# A nanobody against a Nocardia enoyl-CoA hydratase-related protein

The surface covered by this nanobody was a patch of strands, helix and adjoining loops on an enoyl-CoA hydratase-related protein from Nocardia, where nonpolar side chains lay among acidic ones. All structures and outcomes here were computed, and none was tested by experiment.

Target sequence: MSNNDSAVPAAEPTATRFTAVQDGKVLRITITNPKRKNAIDYDTMVALGDTFRSAAEDRAVRAIVLTGEGGDFCTGADLSASADEARRGITSDMVMDAANRLVRAIVDAPVPVIARIRGAAAGVGVGIALAAAQGYAREDSDM

Starting nanobody, numbered sequentially along the chain like the target: QVQLQESGGGLVQPGGSLRLSCAASGTVTVIYEMGWYRQAPGKERELVASILSSGSANYAESVEGRFTISRDNVKNTLYLQMNSLKPEDTAMYYCRDFVTRSWGQGTQVTVSS

The two are predicted to dock like this:
């Protein structure tokens, strides 16, 4: 327990794999794990969900554009992270909860979320794409 | 990859002021959301204030009106101006990048006579 307090700042070596950049009234979110076709781990799912929830309260944001870096959108949970997540006490139920909370945050967004989909989408990546497709035109969707 | 470095903590008398700084390095993009947390001995780490790249800020009830969060988007630097400090503000203060979930190493604030 005492070691955990001193190790918490150093234990965040698992960086999230997305960027969020405000460009005028548009928040541009890019998933940045192209070598794994933009699969997302637990930390990325949580932080993405939180970013959408913060953006929902941000009057400076009028639209959100969501895409994947490189040639793919998002292939779902990053299974290569599973062993490290388990070592940190992150269960598969927690991963699924984080994925569900992310999808719900996108569904509940009070501004348009425009998913720019290319290449692969699978697993929770399909859920993300569908949550974004709220009756708005999809430009290059091939799901 | 983002590294966060806090500074500005110290010992101050009740009613005094401190200004904390947090420099973010390892990225060229403006970080969308950043914040300050604090952890008093025997307590869980709690959010103090957060701020979006637009400058929109939120505060914990316990610090509203006394603390002001601000940021410099060109330098990717986060600030916390703490006025009217009370003994209950004594804690280790941490900077956080909410996008990367990165933490700084913390800076100690001690409010005591």
């Amino acid at each position: 327990m005492s070691n955990n307090d001193s190790a918490v700042p150093a234990a965040e070596p698992t960086a999230t794999r997305f960027t969020a950049v405000q460009d005028g009234k548009v928040l541009r979110i890019t998933i940045t794990n192209p070598k794994r076709k933009n699969a997302i781990d637990y930390d990325t799912m949580v932080a993405l969900g939180d970013t959408f929830r913060s953006a929902a309260e941000d009057r400076a944001v009028r639209a959100i554009v969501l895409t994947g870096e490189g040639g793919d959108f998002c292939t779902g949970a990053d299974l290569s992270a599973s062993a490290d997540e388990a070592r940190r006490g992150i269960t598969s139920d927690m991963v699924m909860d984080a994925a569900n909370r992310l999808v719900r945050a996108i569904v509940d967004a009070p501004v348009p979320v425009i998913a720019r989909i290319r290449g692969a989408a699978a697993g929770v990546g399909v859920g993300i794409a569908l949550a974004a497709a709220q009756g708005y035109a999809r430009e290059d969707s091939d799901m | 990859q983002v590294q966060l470095q806090e500074s500005g903590g110290g010992l101050v008398q009740p009613g005094g002021s401190l200004r904390l700084s947090c420099a973010a390095s390892g990225t060229v993009t403006v970080i969308y959301e950043m914040g300050w947390y604090r952890q008093a001995p025997g307590k869980e780490r709690e959010l103090v204030a957060s701020i979006l790249s637009s400058g929109s800020a939120n505060y914990a009830e316990s610090v509203e009106g006394r603390f002001t969060i601000s940021r410099d988007n060109v330098k990717n630097t986060l600030y916390l101006q703490m006025n009217s400090l009370k003994p209950e503000d004594t804690a280790m203060y941490y900077c956080r990048d909410f996008v990367t979930r990165s933490w700084g190493q913390g800076t100690q604030v001690t409010v005591s006579s």

## CDR1 against the strands and helix

The first variant combined V30N and Y32W in CDR1. The binder's V30 had only grazed target A20, whereas Y32 had rested against target A20, L27 and T51 and hydrogen-bonded to D58. Relative to the starting design, the pair made the predicted interaction weaker. N30 hydrogen-bonded to the backbone of target Q22, and W32 spread over a wider patch, bonding to target S54 and the A20 backbone. Losing the hydrogen bond to D58 may have offset these gains, but the contacts gave no clear explanation.

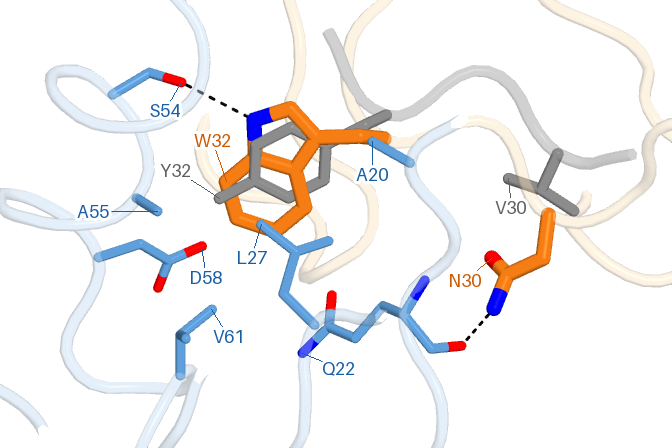
V30N and Y32W, with old side chains gray, new ones orange and target residues blue, including A20, Q22, S54 and D58. The close-ups each come from a single predicted structure, whose polar contacts are dashed; the text follows the consensus of the predictions, so the two can differ.

The next variant paired Y32W with T29P, replacing a threonine that had touched target V21. The prediction was that binding would be badly compromised. No reliable pose emerged. Proline restricts a loop's backbone, but its effect could not be separated from the tryptophan's.

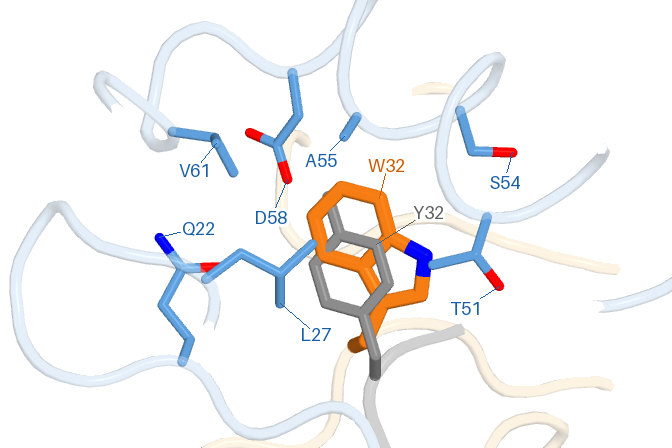
Y32W among target Q22, L27, T51 and D58.

Y32W was then tried alone, exchanging the phenol that had reached target D58 for a larger indole. It rendered the binder far less potent in predicted binding, and its placement was again uncertain. The proline had therefore not been needed for a large loss.

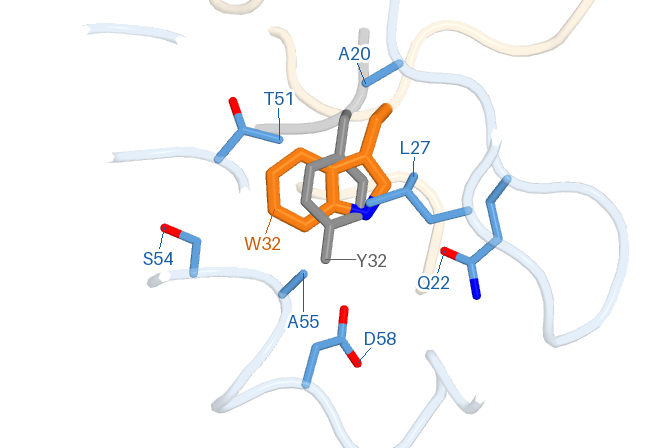
Y32W beside target A20, L27, T51 and D58.

Y32H came together with V99I in CDR3, where the valine had lain against target F18 and formed a backbone hydrogen bond to T16. With both substitutions, the binder was expected to bind much less tightly. There was no dependable pose to inspect. A smaller, more polar ring at 32 or extra bulk at 99 could have been responsible.

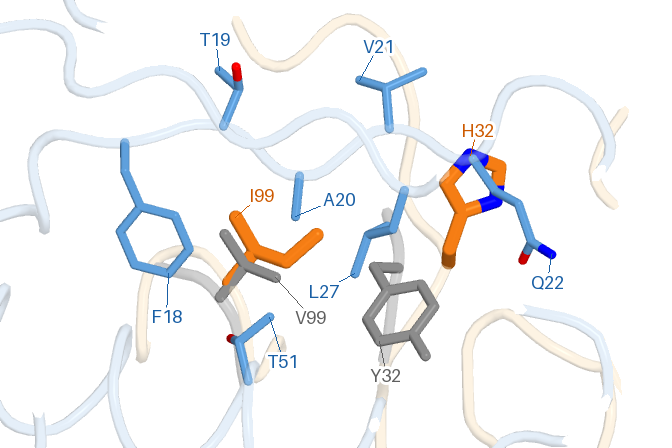
Y32H and V99I laid onto the earlier pose, near target F18, A20, L27 and T51.

Y32N alone put a short amide in place of the ring that had covered target A20, L27 and T51. Predicted binding went down sharply, and the nanobody could not be placed with confidence. Asparagine was probably too small and polar to cover this largely nonpolar patch.

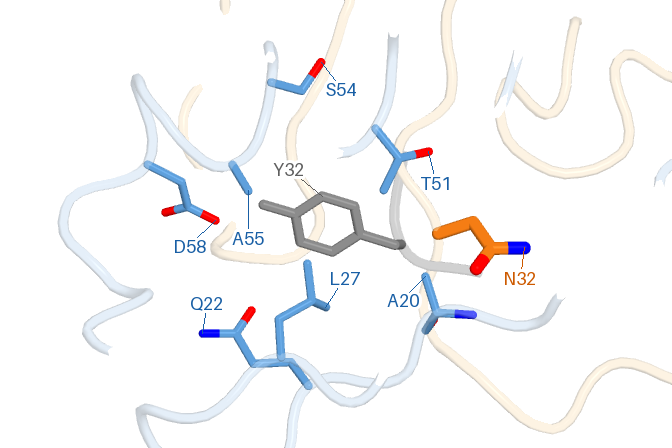
Y32N overlaid on the earlier pose, with target A20, L27, T51 and D58.

## CDR2 near the end of the helix

L52V and S54K changed CDR2, where the binder's L52 had leaned on target D58 and its S54 had brushed target Q22, D58 and A60. Relative to the best design so far, still the starting one, they made the predicted interaction neither appreciably stronger nor weaker. V52 kept the contact with D58, and K54 lay against Q22. This edge seemed tolerant of both substitutions, but neither was carried forward.

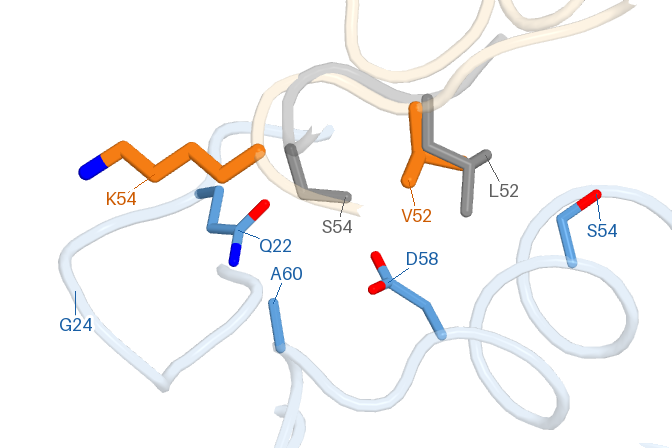
Binder substitutions L52V and S54K near target Q22, D58 and A60.

## CDR3 and CDR1 across the mixed surface

V99E and S102K introduced opposite charges into CDR3. The binder's V99 had sat against target F18, while S102 had no lasting partner. Binding was predicted to be severely compromised, with no trustworthy pose. Burying a carboxylate beside a phenyl ring would be costly, although the lysine could also have contributed.

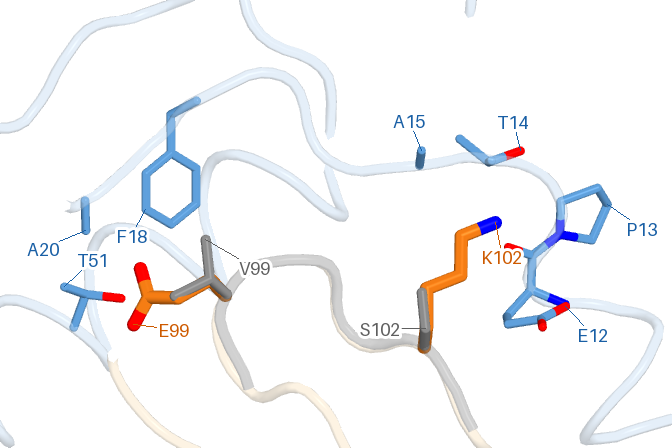
V99E and S102K laid onto the earlier pose, near target E12, A15 and F18.

Y32V and F98A removed two binder rings, the first from the patch around target L27 and the second from a glancing contact with target A47. They rendered the modelled binder much less potent at binding, and its position was unresolved. Valine may have been too short to replace tyrosine, or F98 may have supported the shape of CDR3.

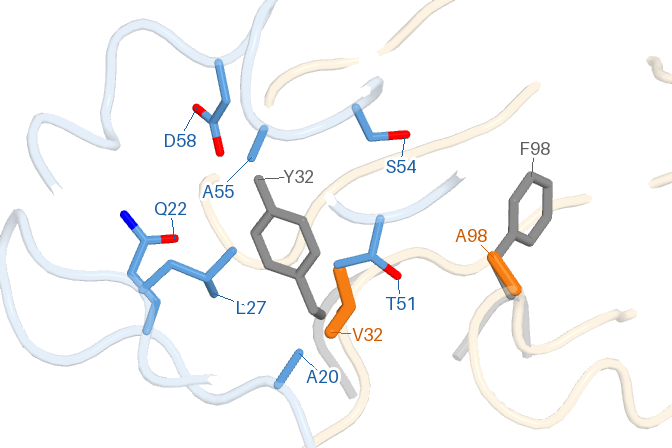
Y32V and F98A overlaid on the earlier pose, with target A20, L27 and T51.

V99N alone replaced the valine beside target F18 with a polar residue of similar size. The binder was expected to bind less tightly, and its new contacts were uncertain. As with the glutamate variant, the result suggested that F18 preferred a nonpolar neighbour.

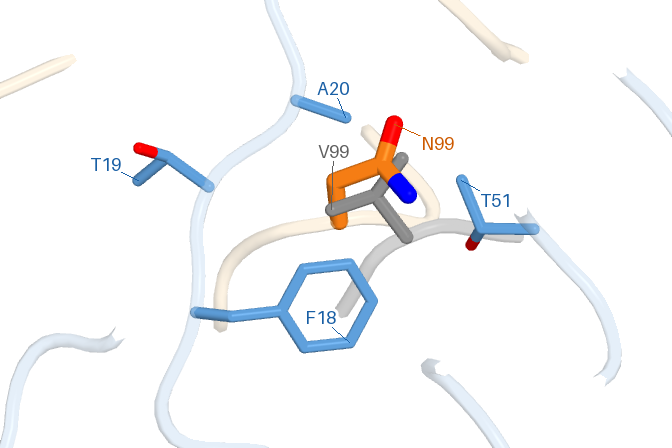
V99N beside target F18, T19, A20 and T51.

R101W replaced an arginine that had stretched along target T16, V46 and A47 and formed a salt bridge with D43. Computed binding went down, and no pose was convincing. Tryptophan offered nonpolar surface but no positive charge, so the loss of the salt bridge was a likely cause.

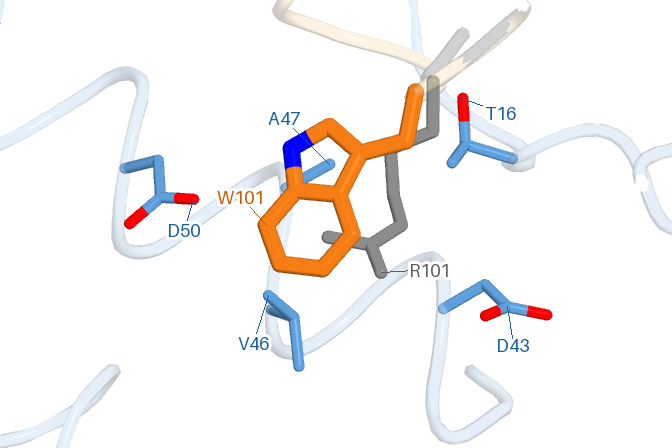
R101W laid onto the earlier pose, among target T16, D43, V46 and A47.

Another variant joined Y32W with T100S. The binder's Y32 had spanned target A20, L27, T51 and D58, while T100 had only skimmed target A15 and T16. Relative to the starting design, the pair made the predicted interaction stronger, and both substitutions were carried forward.

W32 nestled against target A20, L27, T51, S54 and A55 and hydrogen-bonded to Q22. The binder's S53 gave up its own bond to Q22, and its T29 left target V21. Since Y32W alone had fared so poorly, T100S made the difference in this background, yet S100 touched the target as lightly as threonine had. Perhaps removing a methyl group let the loops settle around the indole, but the contacts did not establish this.

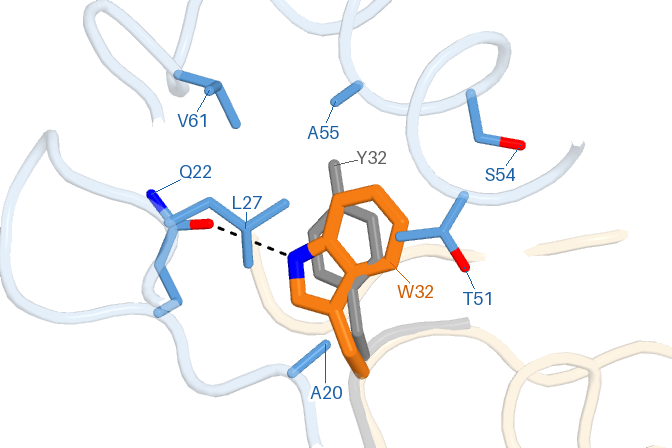
Y32W among target A20, Q22, L27, T51, S54 and A55.

## The polar side of the helix

On the design carrying W32 and S100, N58K replaced a CDR2 asparagine that had made no consistent target contact. Binding was predicted to improve, and this became the best design so far. K58 lay against target E57 and formed a salt bridge with it. Lysine probably supplied both the reach and the charge that asparagine lacked.

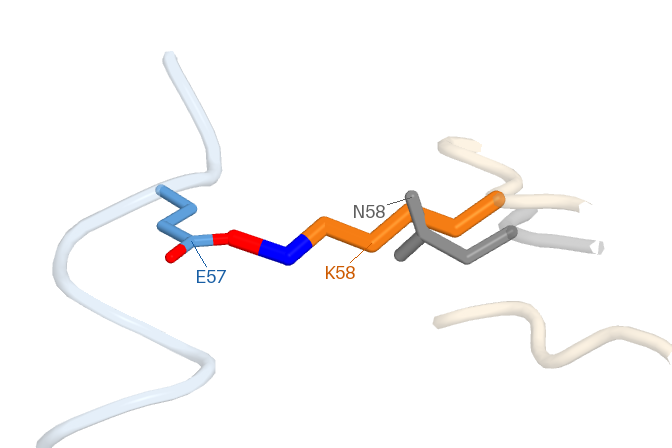
Binder substitution N58K beside target E57.

L52Y and F98Y were added to that design, in which the binder's L52 had contacted target D58 and F98 had hardly reached target A47. They rendered the binder less potent in predicted binding. Y52 touched D58 and hydrogen-bonded to the side chain and backbone of target S54, while Y98 remained marginal. The pose shifted, suggesting that accommodating the larger side chains cost more than the new bonds returned.

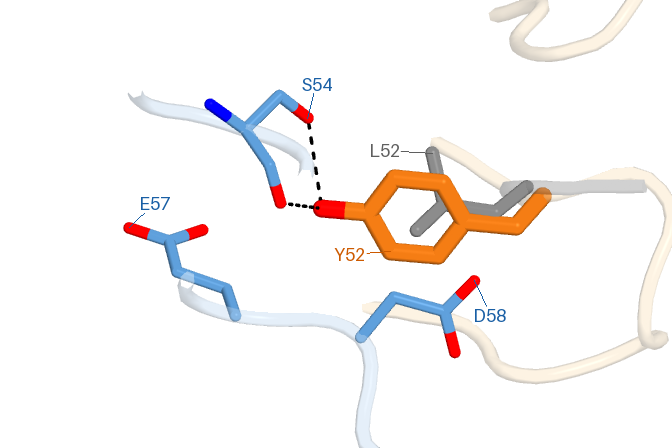
L52Y near target S54, E57 and D58.

I31L and E33R altered CDR1, where I31 had no regular target partner and E33 had hydrogen-bonded to target S54. With this pair, the binder was expected to bind less tightly. L31 remained out of contact, and R33 still bonded to S54, so the contacts did not explain the decline.

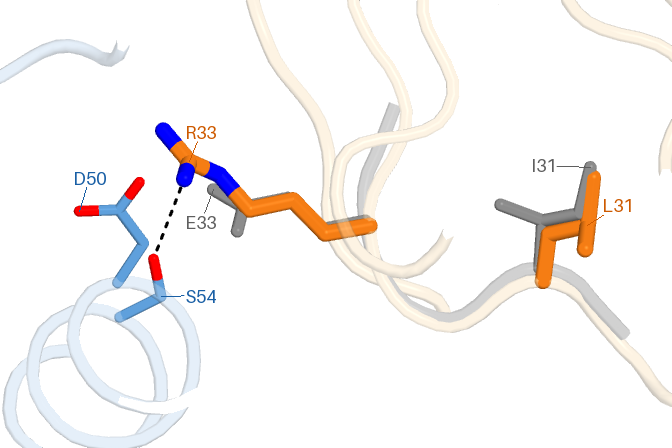
I31L and E33R, with target D50 and S54.

E33R was also combined with T29F. In the best design so far, the binder's T29 had lacked a stable contact, while E33 had held target S54. Predicted binding went down steeply. F29 reached target V21 and D23, but the pose moved and R33 scarcely met S54. The binder's W32 switched its hydrogen bond from target Q22 to D58, and R101 lost both target V46 and the salt bridge to D43. New contacts at the rim apparently came at the expense of central ones, although neither substitution could be blamed alone.

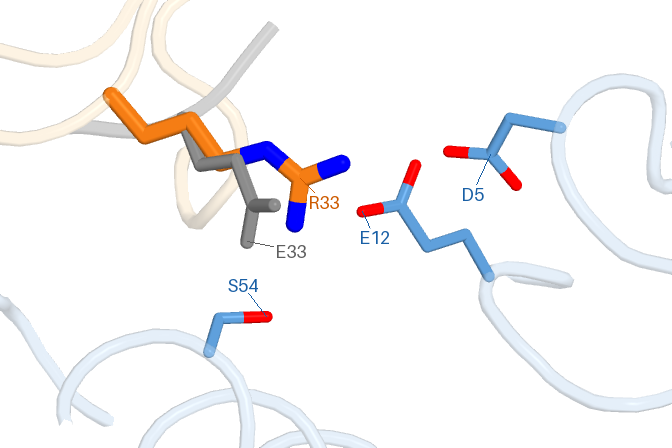
E33R with target D5, E12 and S54.

## The whole interface

The best design overall carried Y32W, N58K and T100S. Its interface was modelled with confidence, and its predicted binding was far better than that of the start.

Final sequence: QVQLQESGGGLVQPGGSLRLSCAASGTVTVIWEMGWYRQAPGKERELVASILSSGSAKYAESVEGRFTISRDNVKNTLYLQMNSLKPEDTAMYYCRDFVSRSWGQGTQVTVSS

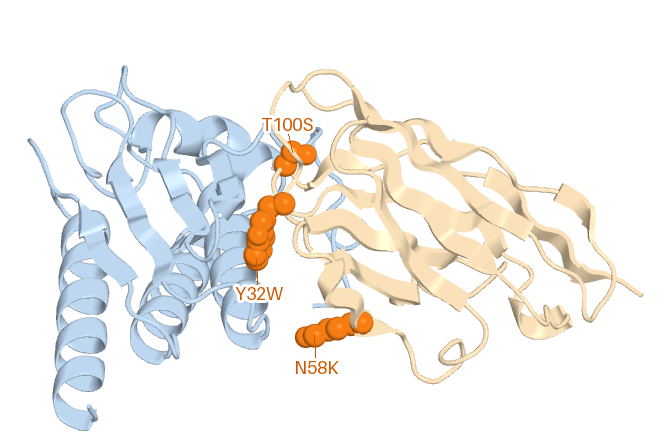
The final complex, with the target pale blue, the binder pale orange and the side chains changed by Y32W, N58K and T100S as orange spheres.

The predictions favored a large aromatic residue at binder position 32, covering target A20, L27 and T51, although tryptophan helped only alongside serine at 100. They also favored valine at 99 against target F18. Around these nonpolar contacts, long positive side chains met the target's acids: binder K58 paired with E57, R101 with D43 and D5, and R96 with D5. The binder's E33 hydrogen-bonded to target S54, while its own L52 and S54 met target D58.

The predictions disfavored variants with smaller residues at 32, polar ones at 99 or tryptophan at 101. Arginine at 33 and tyrosine at 52 also appeared only in poorer designs, though always with another substitution. Added contacts were not enough in themselves, particularly when they came with a shift in the pose.